Interviewer: The target is a HicA family addiction module toxin from Bacillota.

Target sequence: MASWKDFRKFLLNDGWIFVRHGSRDDIYEKELPNGEILRTRVSKSSGEIGKGLFSQILKKDLGGITKEEFNKTLKKKKK

Starting antibody Fv, numbered sequentially along each chain: VH: EVQLLESGGGLVQPGGSLRLSCAASGFTFDLYLMNWVRQAPGKGLEWVSSIIVINGITYYADSVKGRFTISRDNSKNTLYLQMNSLRAEDTAVYYCAGYDLLNLIYVWGQGTTVTVSS VL: DIQMTQSPSSLSASVGDRVTITCRSSQRIFESLNWYQQKPGKAPKLLIFVASNLESGVPSRFRGSGSETDFTLTISGLQPEDSATYYCQQAYRNLWTFGGGTKVEIK

Modelled complex:
Amino acid sequence: MASWKDFRKFLLNDGWIFVRHGSRDDIYEKELPNGEILRTRVSKSSGEIGKGLFSQILKKDLGGITKEEFNKTLKKKKK
Amino acid sequence: EVQLLESGGGLVQPGGSLRLSCAASGFTFDLYLMNWVRQAPGKGLEWVSSIIVINGITYYADSVKGRFTISRDNSKNTLYLQMNSLRAEDTAVYYCAGYDLLNLIYVWGQGTTVTVSS
Amino acid sequence: DIQMTQSPSSLSASVGDRVTITCRSSQRIFESLNWYQQKPGKAPKLLIFVASNLESGVPSRFRGSGSETDFTLTISGLQPEDSATYYCQQAYRNLWTFGGGTKVEIK
Repeated sequence: MASWKDFRKFLLNDGWIFVRHGSRDDIYEKELPNGEILRTRVSKSSGEIGKGLFSQILKKDLGGITKEEFNKTLKKKKK
Repeated sequence: EVQLLESGGGLVQPGGSLRLSCAASGFTFDLYLMNWVRQAPGKGLEWVSSIIVINGITYYADSVKGRFTISRDNSKNTLYLQMNSLRAEDTAVYYCAGYDLLNLIYVWGQGTTVTVSS
Repeated sequence: DIQMTQSPSSLSASVGDRVTITCRSSQRIFESLNWYQQKPGKAPKLLIFVASNLESGVPSRFRGSGSETDFTLTISGLQPEDSATYYCQQAYRNLWTFGGGTKVEIK
């Protein structure tokens, strides 16, 4: 499915900013036009994101985007 | 292998200008948080400036703000530091360093020396 | 901005000793702290990233610990090649800050 590396690529393509290291993750933020700050964490491990966890990430961290929107952004050429 | 190579250092008078370059090889440059770090003779490491290469957002140390400009040319995989209004205290070895946000590795160049003297 | 207070500024120890270097940040930086070794005329070399993770190829006698504001680099069984200056570096919110450095000398 989606890998943690794919997720990092998505975040960079979607205008998220690396904020800091966590113990097992890197932390990213995105400021929305209304001033709201989205935050997510990306595992430093290799491999695929579990389907249940991926659904939670899309819903809770990425503003409720669909899998199709995630995949479309992941495949974007550089801006 | 990711490699960074700085160039453009030299001797310059106070008030002068220099442009440093950092050529990157072995990676996709635009997925990188890139930095300039300097070290004055006999002193510690001092962060100078950062750029988030993919979106161009820049940061500067207070000591160089308004005088130095970080920039990049992704087509040449090259980071730049334009240094204006140079002062004696800017004398240092300047390192290019970065964090590869995709592959999770830190990389440092070997440094280039800037000497500012009358 | 974030200040990093590193101590001691220098130390002298014998081969085989355990040495400890500390670094304290002026505000919370979570685990976003790296440790570097630097020998004269050379670029800094990463030893520990994210507070406690050993960089590939670095001897296991190096150990990083701590989080939030207080961090420690420990060298267990000091070797002659460990003579160098050591720096901590915070990587919080894209504004890197280095500690003042610790020069380690072998007696």

Designer: All structures here are models, and every effect on binding is computed from them rather than measured.

Interviewer: How does a mutant with heavy-chain N103I and light-chain S32R compare with the starting design?

Designer: It probably does far worse. Heavy-chain N103 hydrogen-bonds to target K5, and light-chain S32 to the backbone of target H21. Isoleucine cannot make the first bond, and arginine may crowd the second site, but the mutant has no reliable docked model and I cannot separate the two effects.

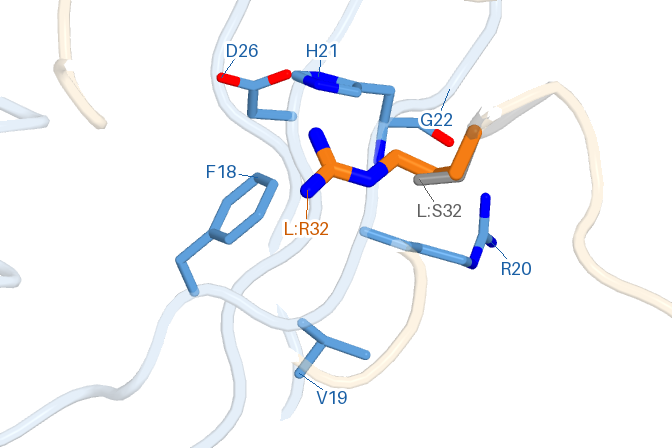
Light-chain S32R, overlaid on the earlier pose near target R20, H21 and G22, with the old side chain gray, the new one orange and the target's residues blue. These views use one predicted model apiece and draw its polar contacts as dashes; the description keeps to bonds found in a majority of the models.

Interviewer: Does heavy-chain L33I improve the fit?

Designer: No, predicted binding worsens. This CDR-H1 leucine has no consistent contact with the target. Isoleucine reaches target F18, and heavy-chain L101 gains a backbone hydrogen bond to target R8, so the contacts do not explain the decline.

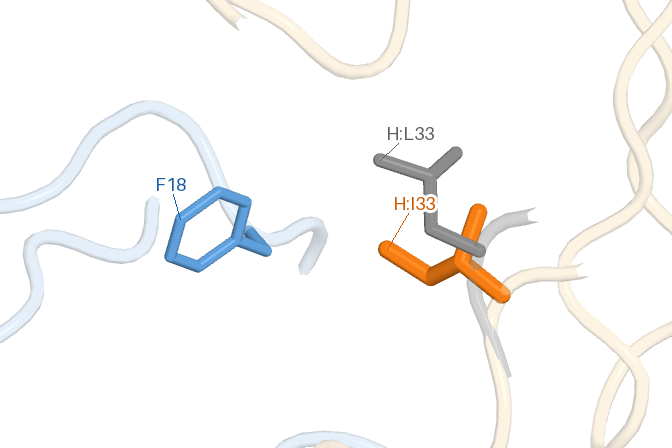
Heavy-chain L33I beside target F18.

Interviewer: Does heavy-chain L101V weaken the interaction?

Designer: No, it is essentially unaffected in the model. Like leucine, valine at this CDR-H3 position lies against the hydrophobic target residues L12 and F18, and it adds a backbone hydrogen bond to target R8. With no clear gain, leucine stays.

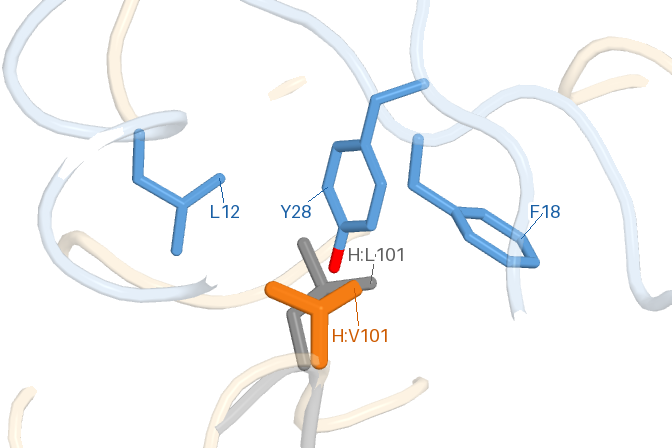
Heavy-chain L101V with target L12, F18 and Y28.

Interviewer: How does light-chain R93Y fare?

Designer: It probably matches the starting design. In CDR-L3, R93 rests against target V19, pairs with it backbone to backbone, and forms a salt bridge to target E29. Tyrosine keeps the V19 contacts and hydrogen-bonds to E29 instead. It also removes a positive charge near target R39, so gains and losses may cancel.

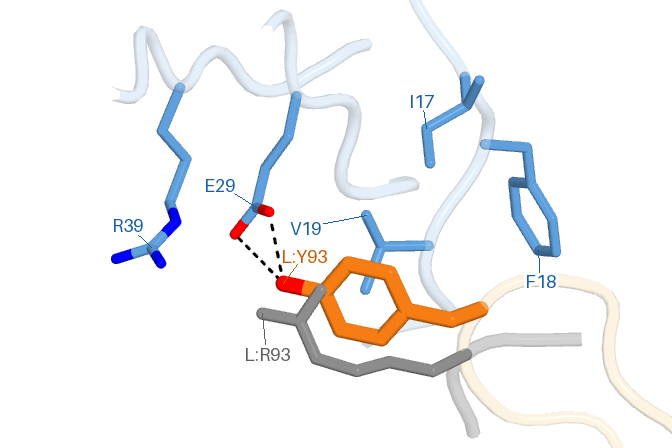
Light-chain R93Y with target V19, E29 and R39.

Interviewer: Do heavy-chain Y106D and light-chain E31S improve complementarity?

Designer: No, binding is predicted to be much worse, and the mutant cannot be placed with confidence. Heavy-chain Y106 lies against target H21 and hydrogen-bonds to it, while light-chain E31 touches target S23. Both replacements are shorter and may leave that region poorly covered, though neither is tested alone.

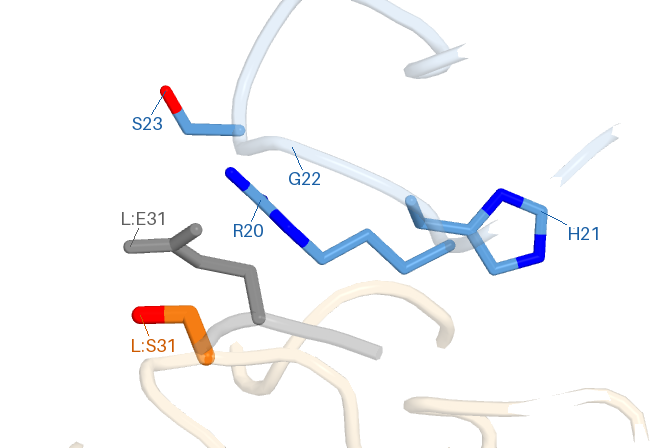
Light-chain E31S, overlaid on the earlier pose near target H21, G22 and S23.

Interviewer: Does light-chain R93D weaken the interaction?

Designer: Yes, severely, according to the prediction, and no dependable pose emerges. Aspartate would put a negative charge where arginine pairs with target E29. Since neutral tyrosine is tolerated, repulsion is a likelier cause than the missing salt bridge.

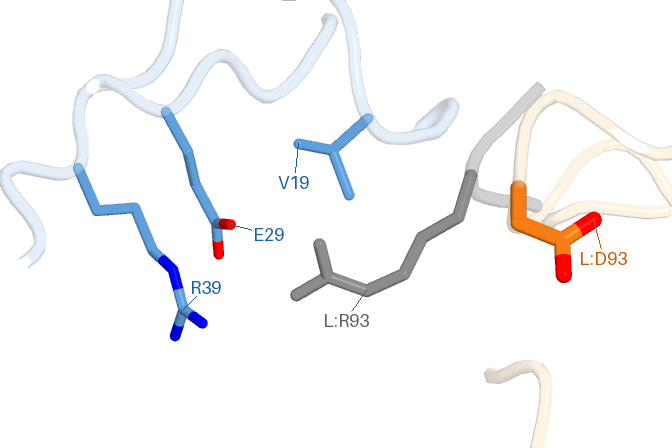
Light-chain R93D, overlaid on the earlier pose near target V19, E29 and R39.

Interviewer: How does heavy-chain Y99F compare?

Designer: It probably underperforms the starting design. This CDR-H3 tyrosine touches target F18 and H21 and hydrogen-bonds to target D26. Phenylalanine keeps only the F18 contact, suggesting that the hydroxyl helps seat the ring beside those polar residues.

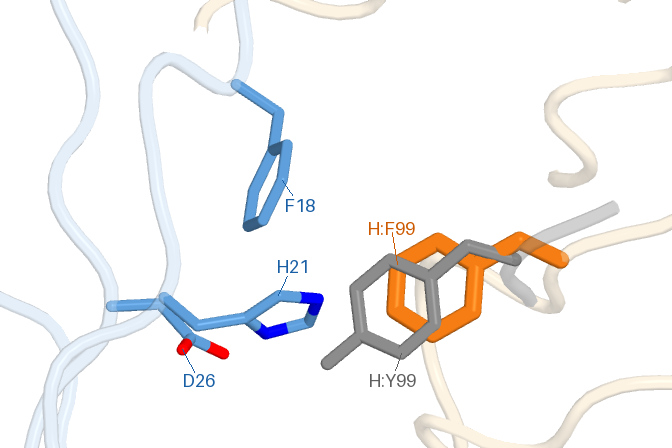
Heavy-chain Y99F with target F18, H21 and D26.

Interviewer: Do heavy-chain L31Y and I54V, with light-chain E31D, improve the fit?

Designer: Yes, predicted binding improves greatly, and this becomes the working design. Heavy-chain L31 only grazes target L12, whereas tyrosine lies along the target helix at K9, L12 and N13 and hydrogen-bonds to N13. Heavy-chain V54 has a lighter hold on L12 than isoleucine does, while heavy-chain I57 gains contact with target I17.

Light-chain D31 keeps the contact with target S23, adds G22 and hydrogen-bonds to the S23 backbone. The tyrosine and aspartate both look useful, but the gain belongs to all three substitutions together.

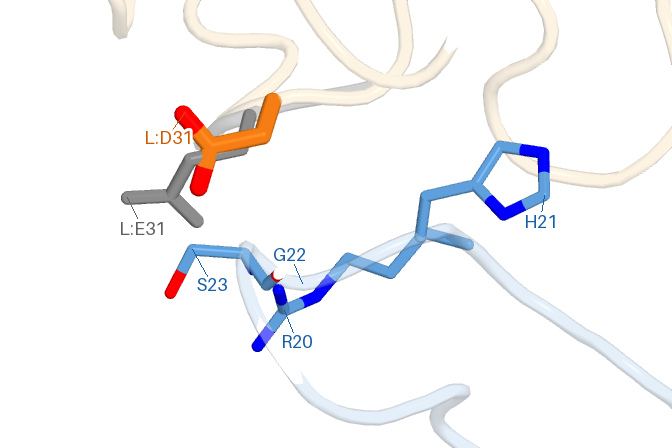
Light-chain E31D with target R20, H21, G22 and S23.

Interviewer: Do heavy-chain Y31F and L101I, with light-chain F30L, weaken the interaction?

Designer: Yes, the prediction is far poorer, with no trustworthy pose. Heavy-chain 31 gives up the hydroxyl that bonds to target N13, heavy-chain 101 changes shape against target L12 and F18, and light-chain 30 loses the ring lying against target R20. Each looks conservative, and this mutant cannot show which matters.

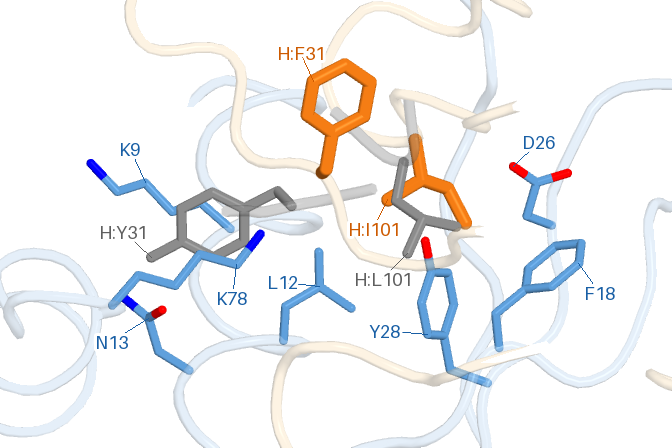
Heavy-chain L101I and Y31F with target K9, L12, N13 and F18.

Interviewer: How does heavy-chain Y99A compare with the working design?

Designer: It probably falls far short. Alanine loses the tyrosine's contacts with target F18 and H21. The surroundings shift too: heavy-chain L104 leaves target R8 and K44 for H21, and a few contacts gained elsewhere do not compensate. With phenylalanine costing less, I infer that the ring fills important space here.

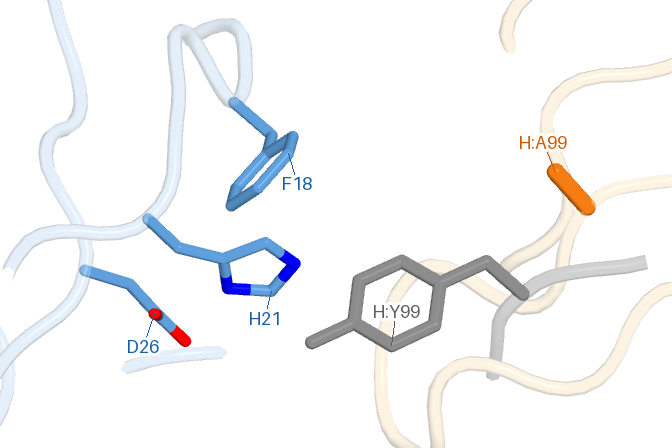
Heavy-chain Y99A with target F18, H21 and D26.

Interviewer: Do light-chain S32R, V50I and Y92K improve complementarity?

Designer: No, modelled binding is much worse, and the pose is uncertain. In the working design, light-chain S32 bonds to the target H21 backbone, V50 touches target H21 and K44, and Y92 lies against target R20. Two added positive charges near R20 and K44 could be repelled. Both mutants containing S32R fare badly, which makes it a suspect without isolating it.

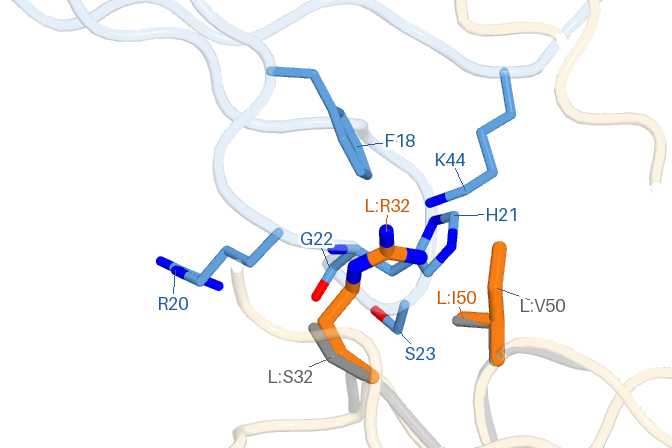
Light-chain S32R and V50I, overlaid on the earlier pose near target R20, H21 and K44.

Interviewer: Does heavy-chain L101F weaken the interaction?

Designer: No, it is predicted to tighten, so this is now the working design. Phenylalanine touches the same target residues, L12 and F18, and its ring may fill that hydrophobic patch better than leucine or valine. Light-chain D31 also gains a backbone hydrogen bond with target H21, and light-chain Y92 reaches target V19, though heavy-chain I57 loses its hold on target I17.

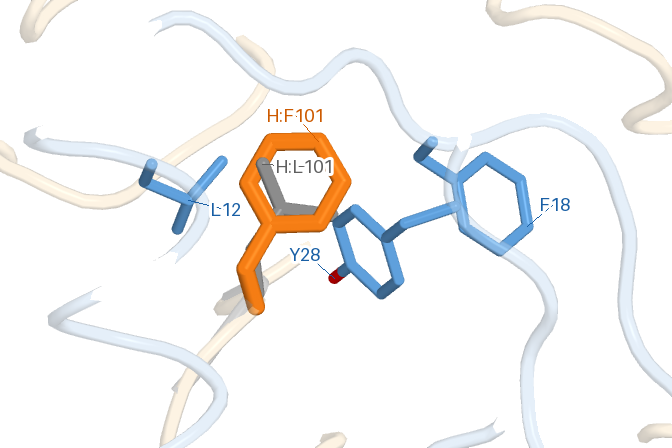
Heavy-chain L101F with target L12, F18 and Y28.

Interviewer: How do heavy-chain I52S and V54L fare?

Designer: They probably underperform the working design. In CDR-H2, serine loses isoleucine's faint contact with target I17, and position 54 trades target L12 for K78. Despite some new heavy-chain contacts, light-chain D31 and N94 lose hydrogen bonds to the backbone of target H21 and F18. The pair may shift how the whole antibody sits.

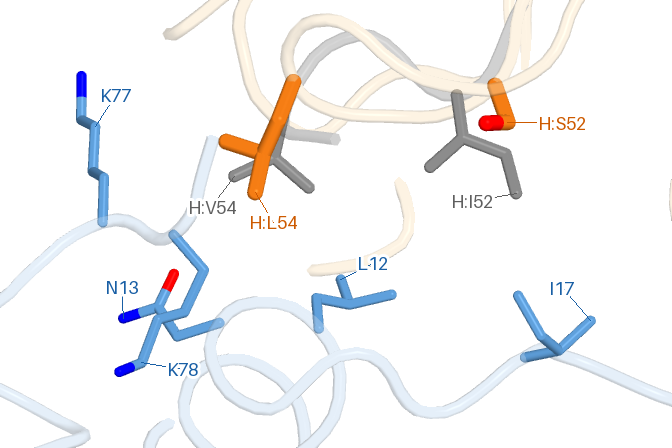
Heavy-chain V54L and I52S with target L12, I17 and K78.

Interviewer: Does light-chain R93H improve the fit?

Designer: No, predicted binding is about the same, and arginine stays. Histidine loses the salt bridge to target E29 but keeps both the packing and the backbone bond with target V19. As with tyrosine, that suggests the V19 contacts matter more than the positive charge.

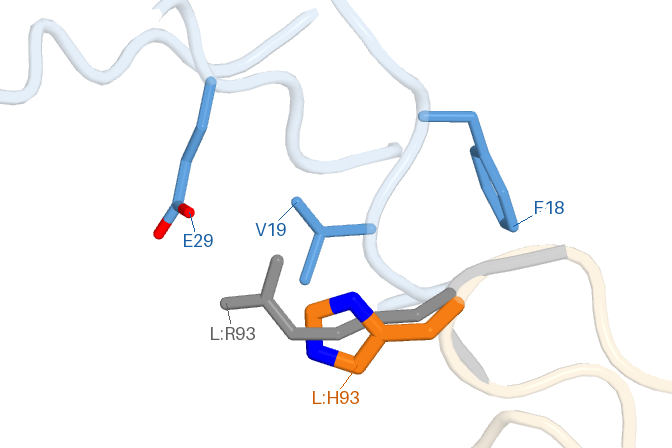
Light-chain R93H with target F18, V19 and E29.

Interviewer: Does heavy-chain Y31F, with light-chain D31E and A91D, weaken the interaction?

Designer: No, the model leaves it essentially unaffected, and the working design stands. Heavy-chain F31 still covers target K9, L12 and N13, without the hydrogen bond. Light-chain E31 keeps only target G22, while light-chain D91 makes a new hydrogen bond to target H21, which may offset the losses. So Y31F can be tolerated, at least in this combination.

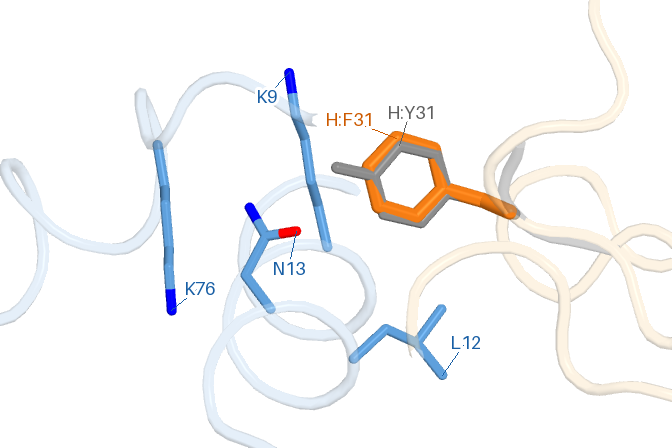
Heavy-chain Y31F with target K9, L12 and N13.

Interviewer: How do light-chain Y92V and L95I compare with the working design?

Designer: They probably outperform it, and both are kept. In CDR-L3, Y92 lies against target V19 and R20, which valine only brushes. Neither leucine nor isoleucine at 95 makes a lasting target contact. The contacts do not explain this gain, and it could come from either substitution or both.

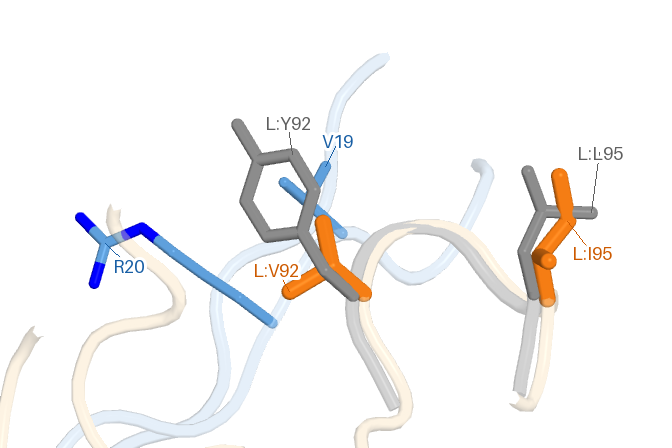
Light-chain Y92V and L95I with target V19 and R20.

Interviewer: Does heavy-chain I57V improve complementarity?

Designer: No, computed binding is about unchanged, so isoleucine stays. It only skims target I17, and the shorter valine loses that touch, suggesting the contact contributes little.

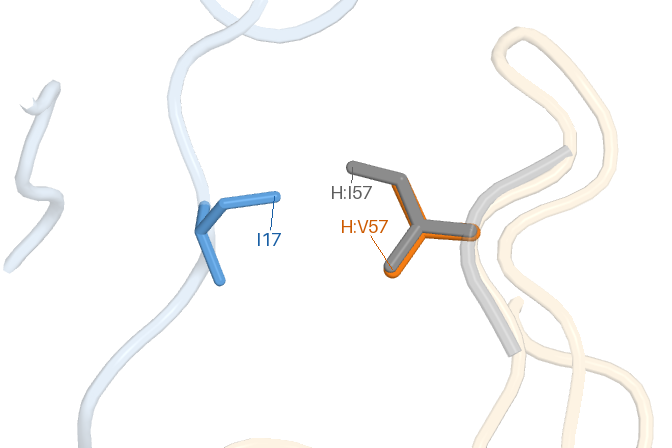
Heavy-chain I57V beside target I17.

Interviewer: Which design comes out best overall?

Designer: The one carrying heavy-chain L31Y, I54V and L101F with light-chain E31D, Y92V and L95I. It has a confidently modelled interface and is predicted to bind far better than the start.

Its sequence is: VH: EVQLLESGGGLVQPGGSLRLSCAASGFTFDYYLMNWVRQAPGKGLEWVSSIIVVNGITYYADSVKGRFTISRDNSKNTLYLQMNSLRAEDTAVYYCAGYDFLNLIYVWGQGTTVTVSS VL: DIQMTQSPSSLSASVGDRVTITCRSSQRIFDSLNWYQQKPGKAPKLLIFVASNLESGVPSRFRGSGSETDFTLTISGLQPEDSATYYCQQAVRNIWTFGGGTKVEIK

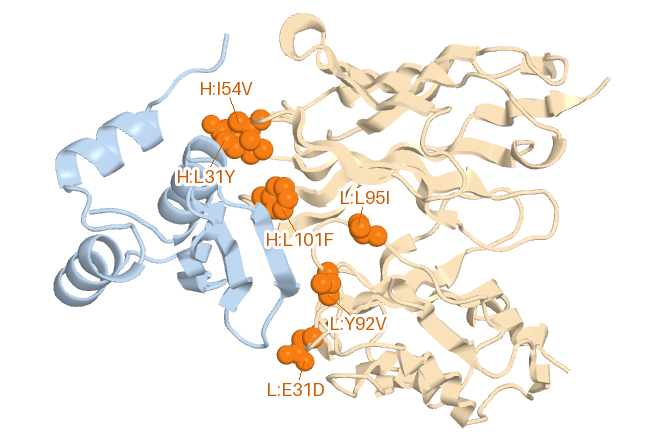
The final complex, with the target pale blue, the binder pale orange and side chains that differ from the start as orange spheres.

Interviewer: What does this target want from a binder?

Designer: The predictions favor hydrophobic and aromatic cover over the target's helix and neighboring F18. That means phenylalanine at heavy-chain 101 against L12 and F18, and a ring at heavy-chain 31 along K9, L12 and N13. Heavy-chain L102, N103 and L104 add contacts around target K5 and R8. Tyrosine is preferred at heavy-chain 99, although it is not among the final model's main contacts.

From the light chain, they favor hydrogen bonds to the target backbone between F18 and S23, supplied by the short polar side chains at 31, 32 and 94 and by the main chain at 31 and 93. Light-chain F30 covers target R20, and position 93 accepts arginine, tyrosine or histidine.

They argue against aspartate at light-chain 93 near target E29, stripping the hydroxyl or ring from heavy-chain Y99, and isoleucine at heavy-chain 33. Less certainly, since these appear only in combinations, they discourage bulky positive residues near target R20 and H21, and replacing heavy-chain Y106 with aspartate.